A tryptophan on a loop of the target, small ribosomal subunit protein bS6 from Planctomycetota, was the most distinctive residue of this site. Beside it lay a face of strands mixing hydrophobic and charged side chains. The binder was a nanobody, numbered here sequentially along its chain rather than by an antibody scheme. All structures and binding outcomes were predicted by computation, and none was measured.

Target sequence: MPNVPTVSYEAMFLFPQGATADLKGAVEHIKDILTRNGATIIALKKWGDRPLAYPIDKQKRGLYILCYFSVTTDKLGTIERSFNLSEQIIRQLIVRADHLTLEEMQAAEGQADLLIEANLRAESAPAPAAPAAAAPNA

Starting nanobody: EVQLVESGGGLVQTGDSLRLSCAASGSITSDAGMAWFRQAPGKQRELVARVPIFGFELYADFAKVRFTISRDTAKQTVYLQMSSLRPEDTAVYYCAVDNVYSSYWGQGTQVTVSS

The two are predicted to dock like this:
Amino acid sequence: MPNVPTVSYEAMFLFPQGATADLKGAVEHIKDILTRNGATIIALKKWGDRPLAYPIDKQKRGLYILCYFSVTTDKLGTIERSFNLSEQIIRQLIVRADHLTLEEMQAAEGQADLLIEANLRAESAPAPAAPAAAAPNA
Amino acid sequence: EVQLVESGGGLVQTGDSLRLSCAASGSITSDAGMAWFRQAPGKQRELVARVPIFGFELYADFAKVRFTISRDTAKQTVYLQMSSLRPEDTAVYYCAVDNVYSSYWGQGTQVTVSS
């Protein structure tokens, strides 16, 4: 069979504003769905507690989380279904981002905040092994 | 099938403004993300700005003060308002529309900023 391509995606998740008090829970929920389906998480960031353009489920504000991940294209449908069935996520949007470089995905505005926050909240567990070369040529 | 046509590029002076437009022909769902990228000679294509359907904008660091992205969903058009242009902004600017299955690119419009 032909190899199924691995593609990078940009995902934006909207949680209720109250999820700001449990950022680790929101991040873990996203990570569980993605990694359970074979995705590699490239970056996660809290985009912010922002006003909605219009009320959704009587919410006027929400927590936006931006995620870059990669996965084989045949797994994306299952991932979208899992997010659509989530009782925690109000809305999600996934679009292709395989044209962005790793540096661009990690450098998006606000990117470092969620990775730092998630690592601090998970400090009692081993961190995933990371490539060592993030900035050796800077 | 979607085709994207950029317009508004040209030769301008440092400090000038330009407004780029990208019109889509064919059907675009409201779920599609729209973006501007640019590619300078000898460099890789880079994100300038993105506007997903949630109605907020993502900007690259170099763009967030001087450039504004907007979309008109009814006209299937995305705009890039560029101000205080500098020679380093010289590049071909590409419009992109992304959905979950496909990415569509325009042909590009040249922006050249002279000193």
């Amino acid at each position: 069979m032909p190899n199924v391509p691995t593609v990078s995606y940009e995902a934006m998740f909207l949680f209720p504003q109250g999820a700001t008090a449990d950022l680790k829970g929101a991040v873990e929920h996203i990570k569980d769905i993605l990694t359970r389906n074979g995705a590699t998480i490239i970056a996660l960031k809290k985009w912010g507690d922002r006003p909605l353009a219009y009320p959704i489920d009587k919410q006027k504000r929400g927590l936006y989380i931006l995620c870059y991940f990669s996965v084989t294209t045949d797994k994306l449908g299952t991932i979208e279904r899992s997010f659509n069935l989530s009782e925690q996520i109000i809305r999600q949007l996934i679009v292709r981002a395989d044209h962005l470089t790793l540096e661009e995905m990690q450098a998006a505005e606000g990117q470092a905040d969620l990775l730092i926050e998630a690592n601090l909240r998970a400090e009692s567990a081993p961190a995933p092994a990371a490539p060592a070369a993030a900035a050796p040529n800077a | 099938e979607v085709q994207l046509v950029e317009s508004g590029g040209g030769l301008v002076q440092t400090g000038d403004s330009l407004r780029l437009s990208c019109a889509a022909s064919g059907s675009i769902t409201s779920d599609a993300g729209m973006a501007w990228f640019r590619q300078a000679p000898g460099k890789q294509r880079e994100l300038v700005a993105r506007v997903p359907i949630f109605g907020f904008e993502l900007y690259a660091d170099f763009a967030k003060v001087r450039f504004t992205i907007s979309r008109d969903t009814a006209k299937q058009t995305v705009y890039l308002q560029m101000s205080s242009l500098r020679p380093e902004d010289t590049a071909v600017y590409y419009c992109a529309v992304d959905n979950v299955y496909s990415s569509y690119w325009g042909q590009g419009t040249q922006v050249t900023v002279s000193s």

The starting design served as the current lead until a mutant bettered it. The first change was L58E, in CDR2, where the binder's leucine rested against that tryptophan, the target's Trp47. It was expected to lower affinity and was not kept. The mutant could not be placed on the target with confidence. The site holds several glutamates, so an added negative charge may have been unwelcome.

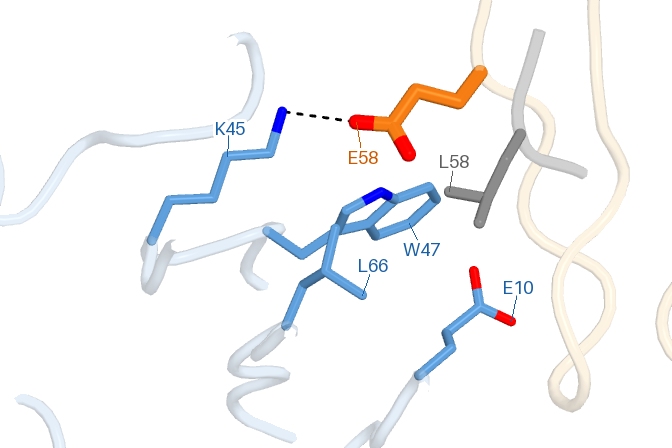
L58E near the target's Glu10, Lys45, Trp47 and Leu66, with the old side chain gray, the new one orange and target residues blue. The close-ups each come from a single predicted structure, whose polar contacts are dashed; the text goes by what most predictions agree on, which may be fewer bonds.

G33F replaced a CDR1 glycine that only grazed the target's Val95. Predicted binding worsened, and the glycine stayed. No reliable arrangement of the complex emerged, perhaps because a phenyl ring needed more room than the position offered.

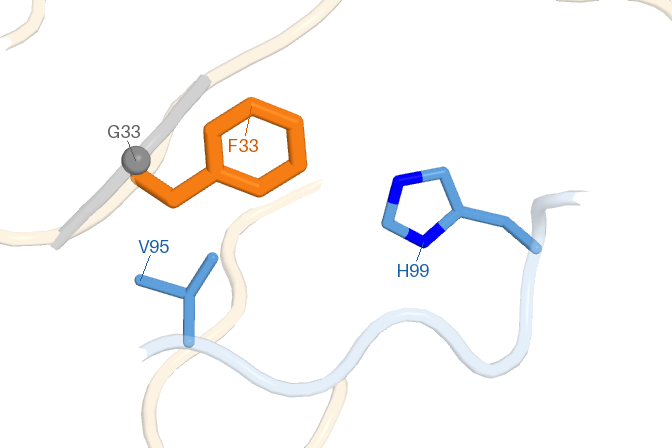
G33F beside the target's Val95 and His99.

F54R changed a CDR2 phenylalanine that lay against the target's Met12, Tyr64 and Arg91. The mutant's modelled engagement faded sharply, and it was dropped. Its position on the target was uncertain. Arginine would have removed an aromatic ring from a largely hydrophobic patch and brought a positive charge toward Arg91, either of which could explain the loss.

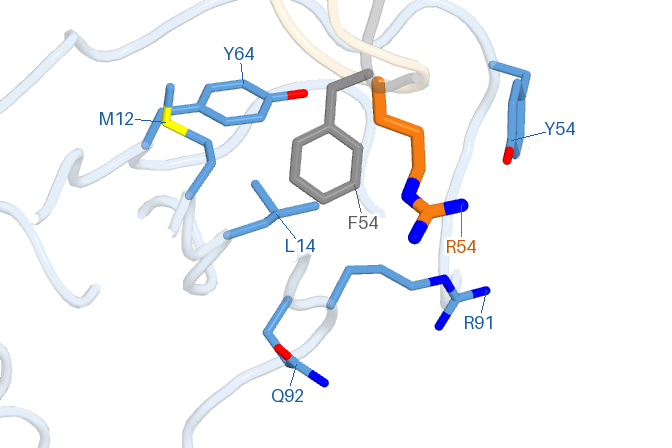
F54R laid onto the earlier design's pose, with the target's Met12, Tyr64 and Arg91.

R50N altered the CDR2 arginine that packed against the target's Glu10 and formed a salt bridge with it. Relative to the current lead, it was predicted to disfavor complex formation strongly, so arginine was retained. There was no dependable model of the bound mutant. Asparagine is short and neutral, and probably could replace neither the reach nor the charge pairing.

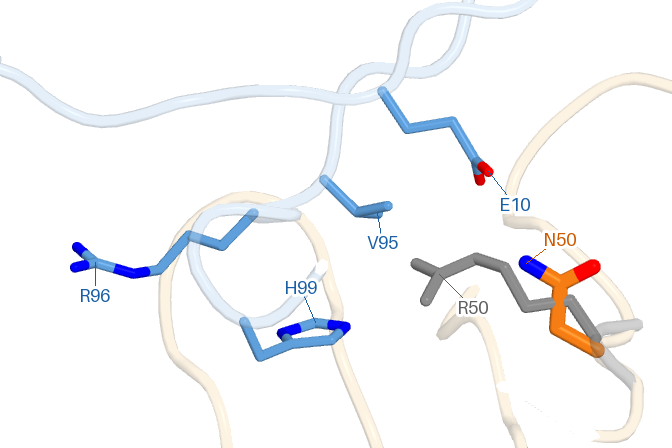
R50N laid onto the earlier design's pose, with the target's Glu10, Val95, Arg96 and His99.

F54W returned to the binder's phenylalanine on the target's Met12, Tyr64 and Arg91. The computed result was a probable wash, and the current lead stood. Tryptophan kept those partners and also reached the target's Leu14 and Gln92. Elsewhere, the binder's Phe56 lost the target's Met12, and the binder's Asp98 lost the target's Val95. The patch seemed to accept either aromatic ring, with gains and losses perhaps cancelling.

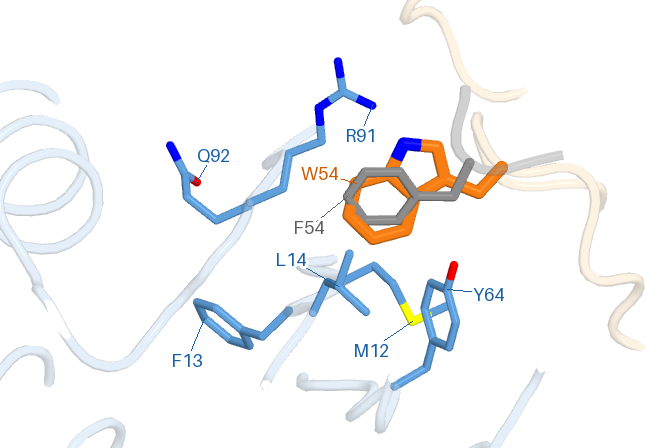
F54W among the target's Met12, Leu14, Tyr64, Arg91 and Gln92.

S102I replaced a CDR3 serine that made only glancing contact with the target's Arg96. Following this change, the binder was predicted to bind less tightly, and it was set aside. The complex was too uncertain to show why, though a branched hydrophobic side chain may have suited this polar edge poorly.

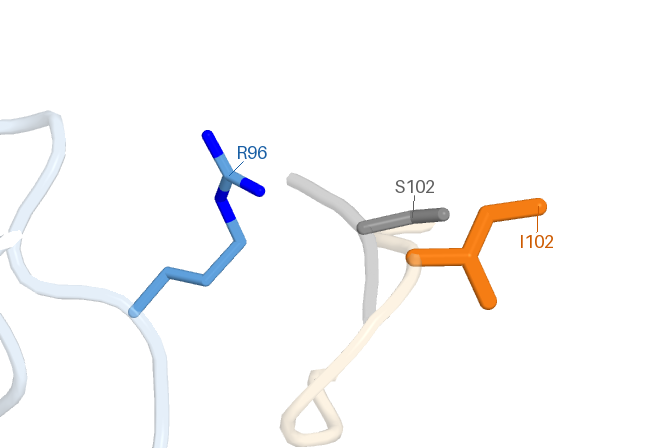
S102I next to the target's Arg96.

N99D changed a CDR3 asparagine whose backbone was hydrogen-bonded to the backbone of the target's Arg96. It was expected to leave affinity about intact and was not adopted. Aspartate kept the same bond, as was reasonable for an interaction made by main-chain atoms and a swap between side chains of similar size.

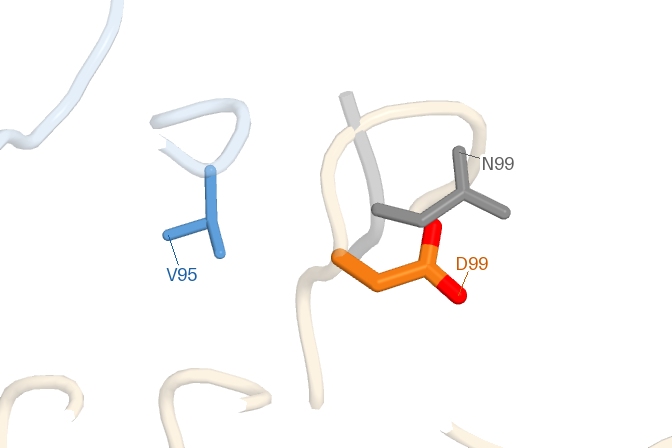
N99D beside the target's Val95.

D98E lengthened the binder's CDR3 aspartate, which sat against the target's Val95. Binding worsened in the prediction, and aspartate remained. No bound arrangement could be trusted. Since the charge was unchanged, the extra methylene was the likely problem, suggesting a close fit here.

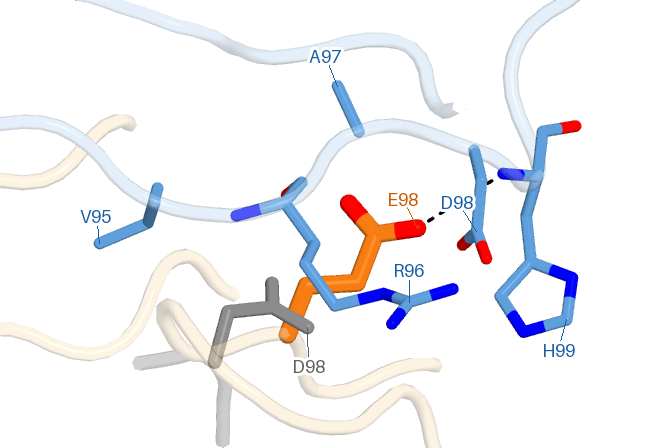
D98E alongside the target's Val95, Arg96, Ala97, Asp98 and His99.

N99E revisited the binder's asparagine with the backbone bond to the target's Arg96. Modelled engagement intensified, and this mutant became the current lead. Glutamate showed the same backbone bond and no new partner, so the contacts did not explain the gain. Negative charge alone was an unlikely cause, since aspartate had made little difference.

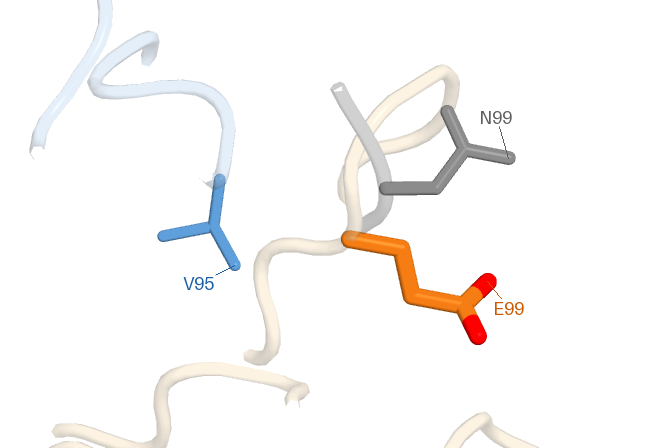
N99E beside the target's Val95.

F56V shrank a CDR2 phenylalanine that, in the current lead, lay on the target's Met12, Trp47 and Arg50. The change was predicted to disfavor complex formation and was rejected. Valine still touched Met12 and Trp47 but no longer reached the target's Arg50, and the binder's Ser103 came away from the target's Asp98. The smaller side chain probably covered this broad patch less well than a ring.

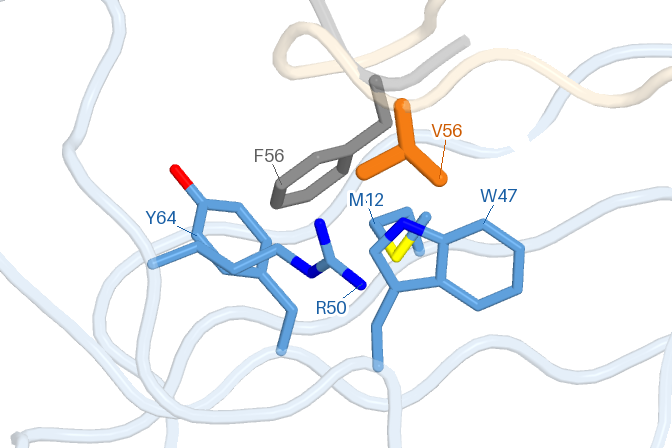
F56V facing the target's Met12, Trp47, Arg50 and Tyr64.

Y104I replaced a CDR3 tyrosine that just brushed the target's His99. The prediction was a probable impairment, and tyrosine was kept. Isoleucine was equally peripheral, but the binder's neighboring Ser103 lost its packing on the target's Asp98. Direct contacts at the changed position explained little, and the tyrosine may instead have helped to shape CDR3.

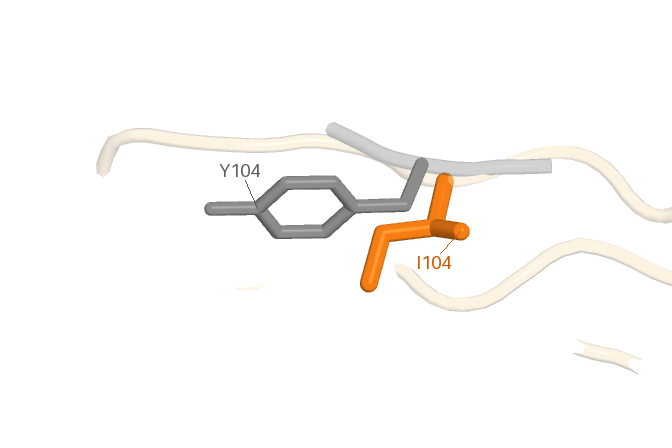
Y104I, with no target residue close enough to be drawn.

P52L changed a CDR2 proline that scarcely reached the target's Glu10. Following it, the binder was expected to bind more tightly, and the mutant, now carrying N99E+P52L, became the current lead. Leucine packed against the target's Glu10, Met12 and Trp47, while the binder's Leu58 gained contact with the target's Ala108. The longer hydrophobic side chain probably filled space that proline had left empty. Releasing proline's backbone constraint may also have helped the loop settle.

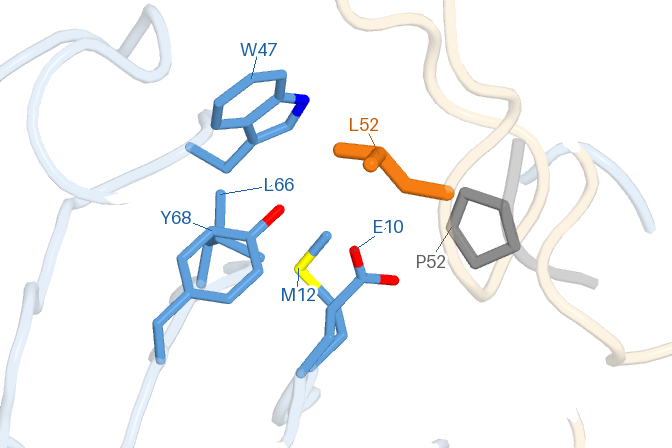
P52L among the target's Glu10, Met12, Trp47, Leu66 and Tyr68.

S103F enlarged a CDR3 serine that, in this lead, lay against the target's His99. It was expected to lower affinity and was not carried forward. The ring rested on the target's Arg96 and Asp98 instead of His99. Those charged neighbors were plausibly poor partners for a bulky group with no hydroxyl to offer.

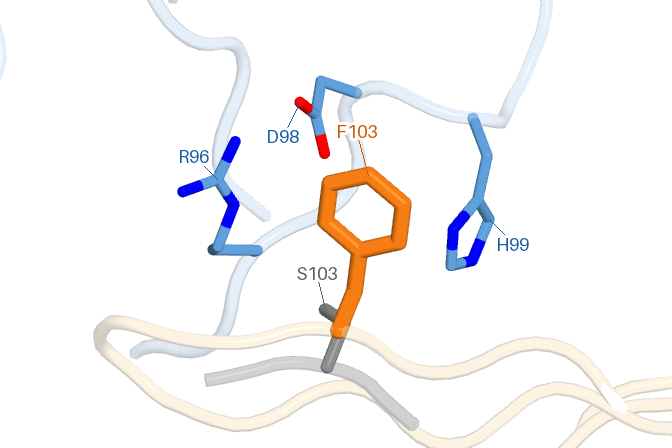
S103F by the target's Arg96, Asp98 and His99.

L58K changed the CDR2 leucine that by then rested on the target's Ala108. Predicted binding improved, and the mutant became the current lead. Lysine packed against the target's Glu109, formed a salt bridge with it and hydrogen-bonded to the backbone of the target's Glu104. The binder's framework Trp105 also gained a hydrogen bond to the target's His99. These gains apparently outweighed the like charge of the target's nearby Lys45. A preference for positive charge here would also fit the L58E result, although that was tested on an earlier lead.

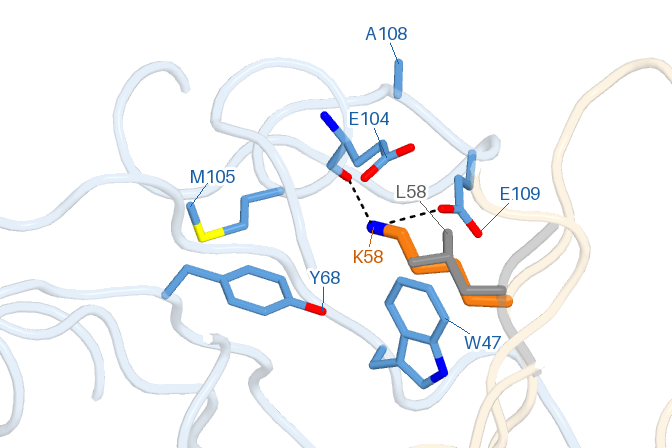
L58K with the target's Trp47, Glu104, Ala108 and Glu109.

S103G removed the side chain of the binder's serine, which now packed on the target's Asp98 and hydrogen-bonded to it. Modelled engagement faded, and serine was retained. Glycine merely skimmed the target's Arg96, and the binder's Leu52 lost contact with the target's Leu66. Together with S103F, this suggested that the position suited a small polar side chain better than either a large ring or none.

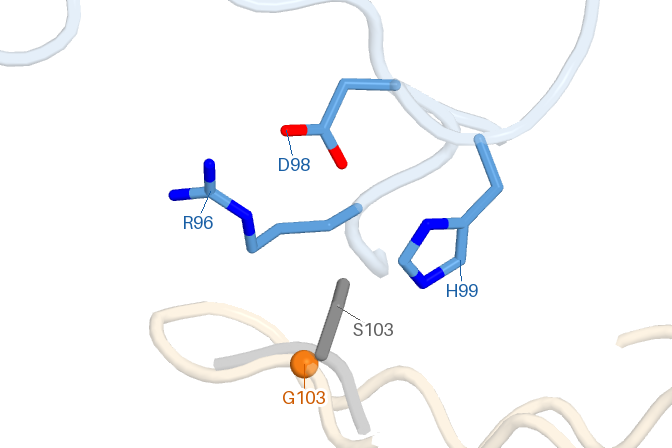
S103G by the target's Arg96, Asp98 and His99.

The best design overall carried N99E+P52L+L58K. It was predicted to bind far better than the start, though its modelled interface was only moderately confident.

Final nanobody: EVQLVESGGGLVQTGDSLRLSCAASGSITSDAGMAWFRQAPGKQRELVARVLIFGFEKYADFAKVRFTISRDTAKQTVYLQMSSLRPEDTAVYYCAVDEVYSSYWGQGTQVTVSS

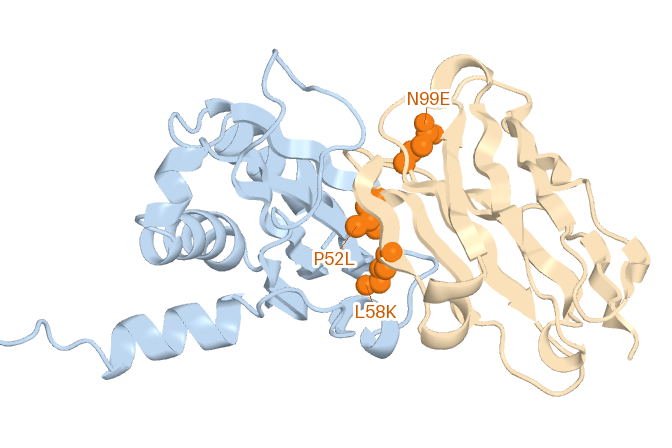
The whole final complex, with the target pale blue, the binder pale orange and the side chains that differ from the start as orange spheres.

The predictions favored a binder whose CDR2 covered the target's Met12, Trp47 and Tyr64 with hydrophobic side chains. That meant an aromatic ring at binder position 54, phenylalanine over valine at 56 and leucine over proline at 52. The binder's Ile53 also packed across the target's strands, but was never varied. Around this core, the models favored positive charges, with the binder's Arg50 paired with the target's Glu10 and its Lys58 with the target's Glu109.

Along the target's stretch from Val95 to His99, the predictions favored a close-fitting CDR3. They preferred aspartate at binder position 98, glutamate at 99 with its backbone bonded to the target's Arg96, serine at 102 and 103, and tyrosine at 104. The binder's framework Phe37, Leu47 and Trp105 completed the modelled interface around the target's His99, Leu100 and Glu104, and were likewise untested. The changes most disfavored in the binder were exchanging Arg50 for a short neutral residue and putting arginine at 54. The predictions also argued against an acid at 58, added bulk at 33, 98, 102 or 103, and trimming the side chains at 56, 103 or 104.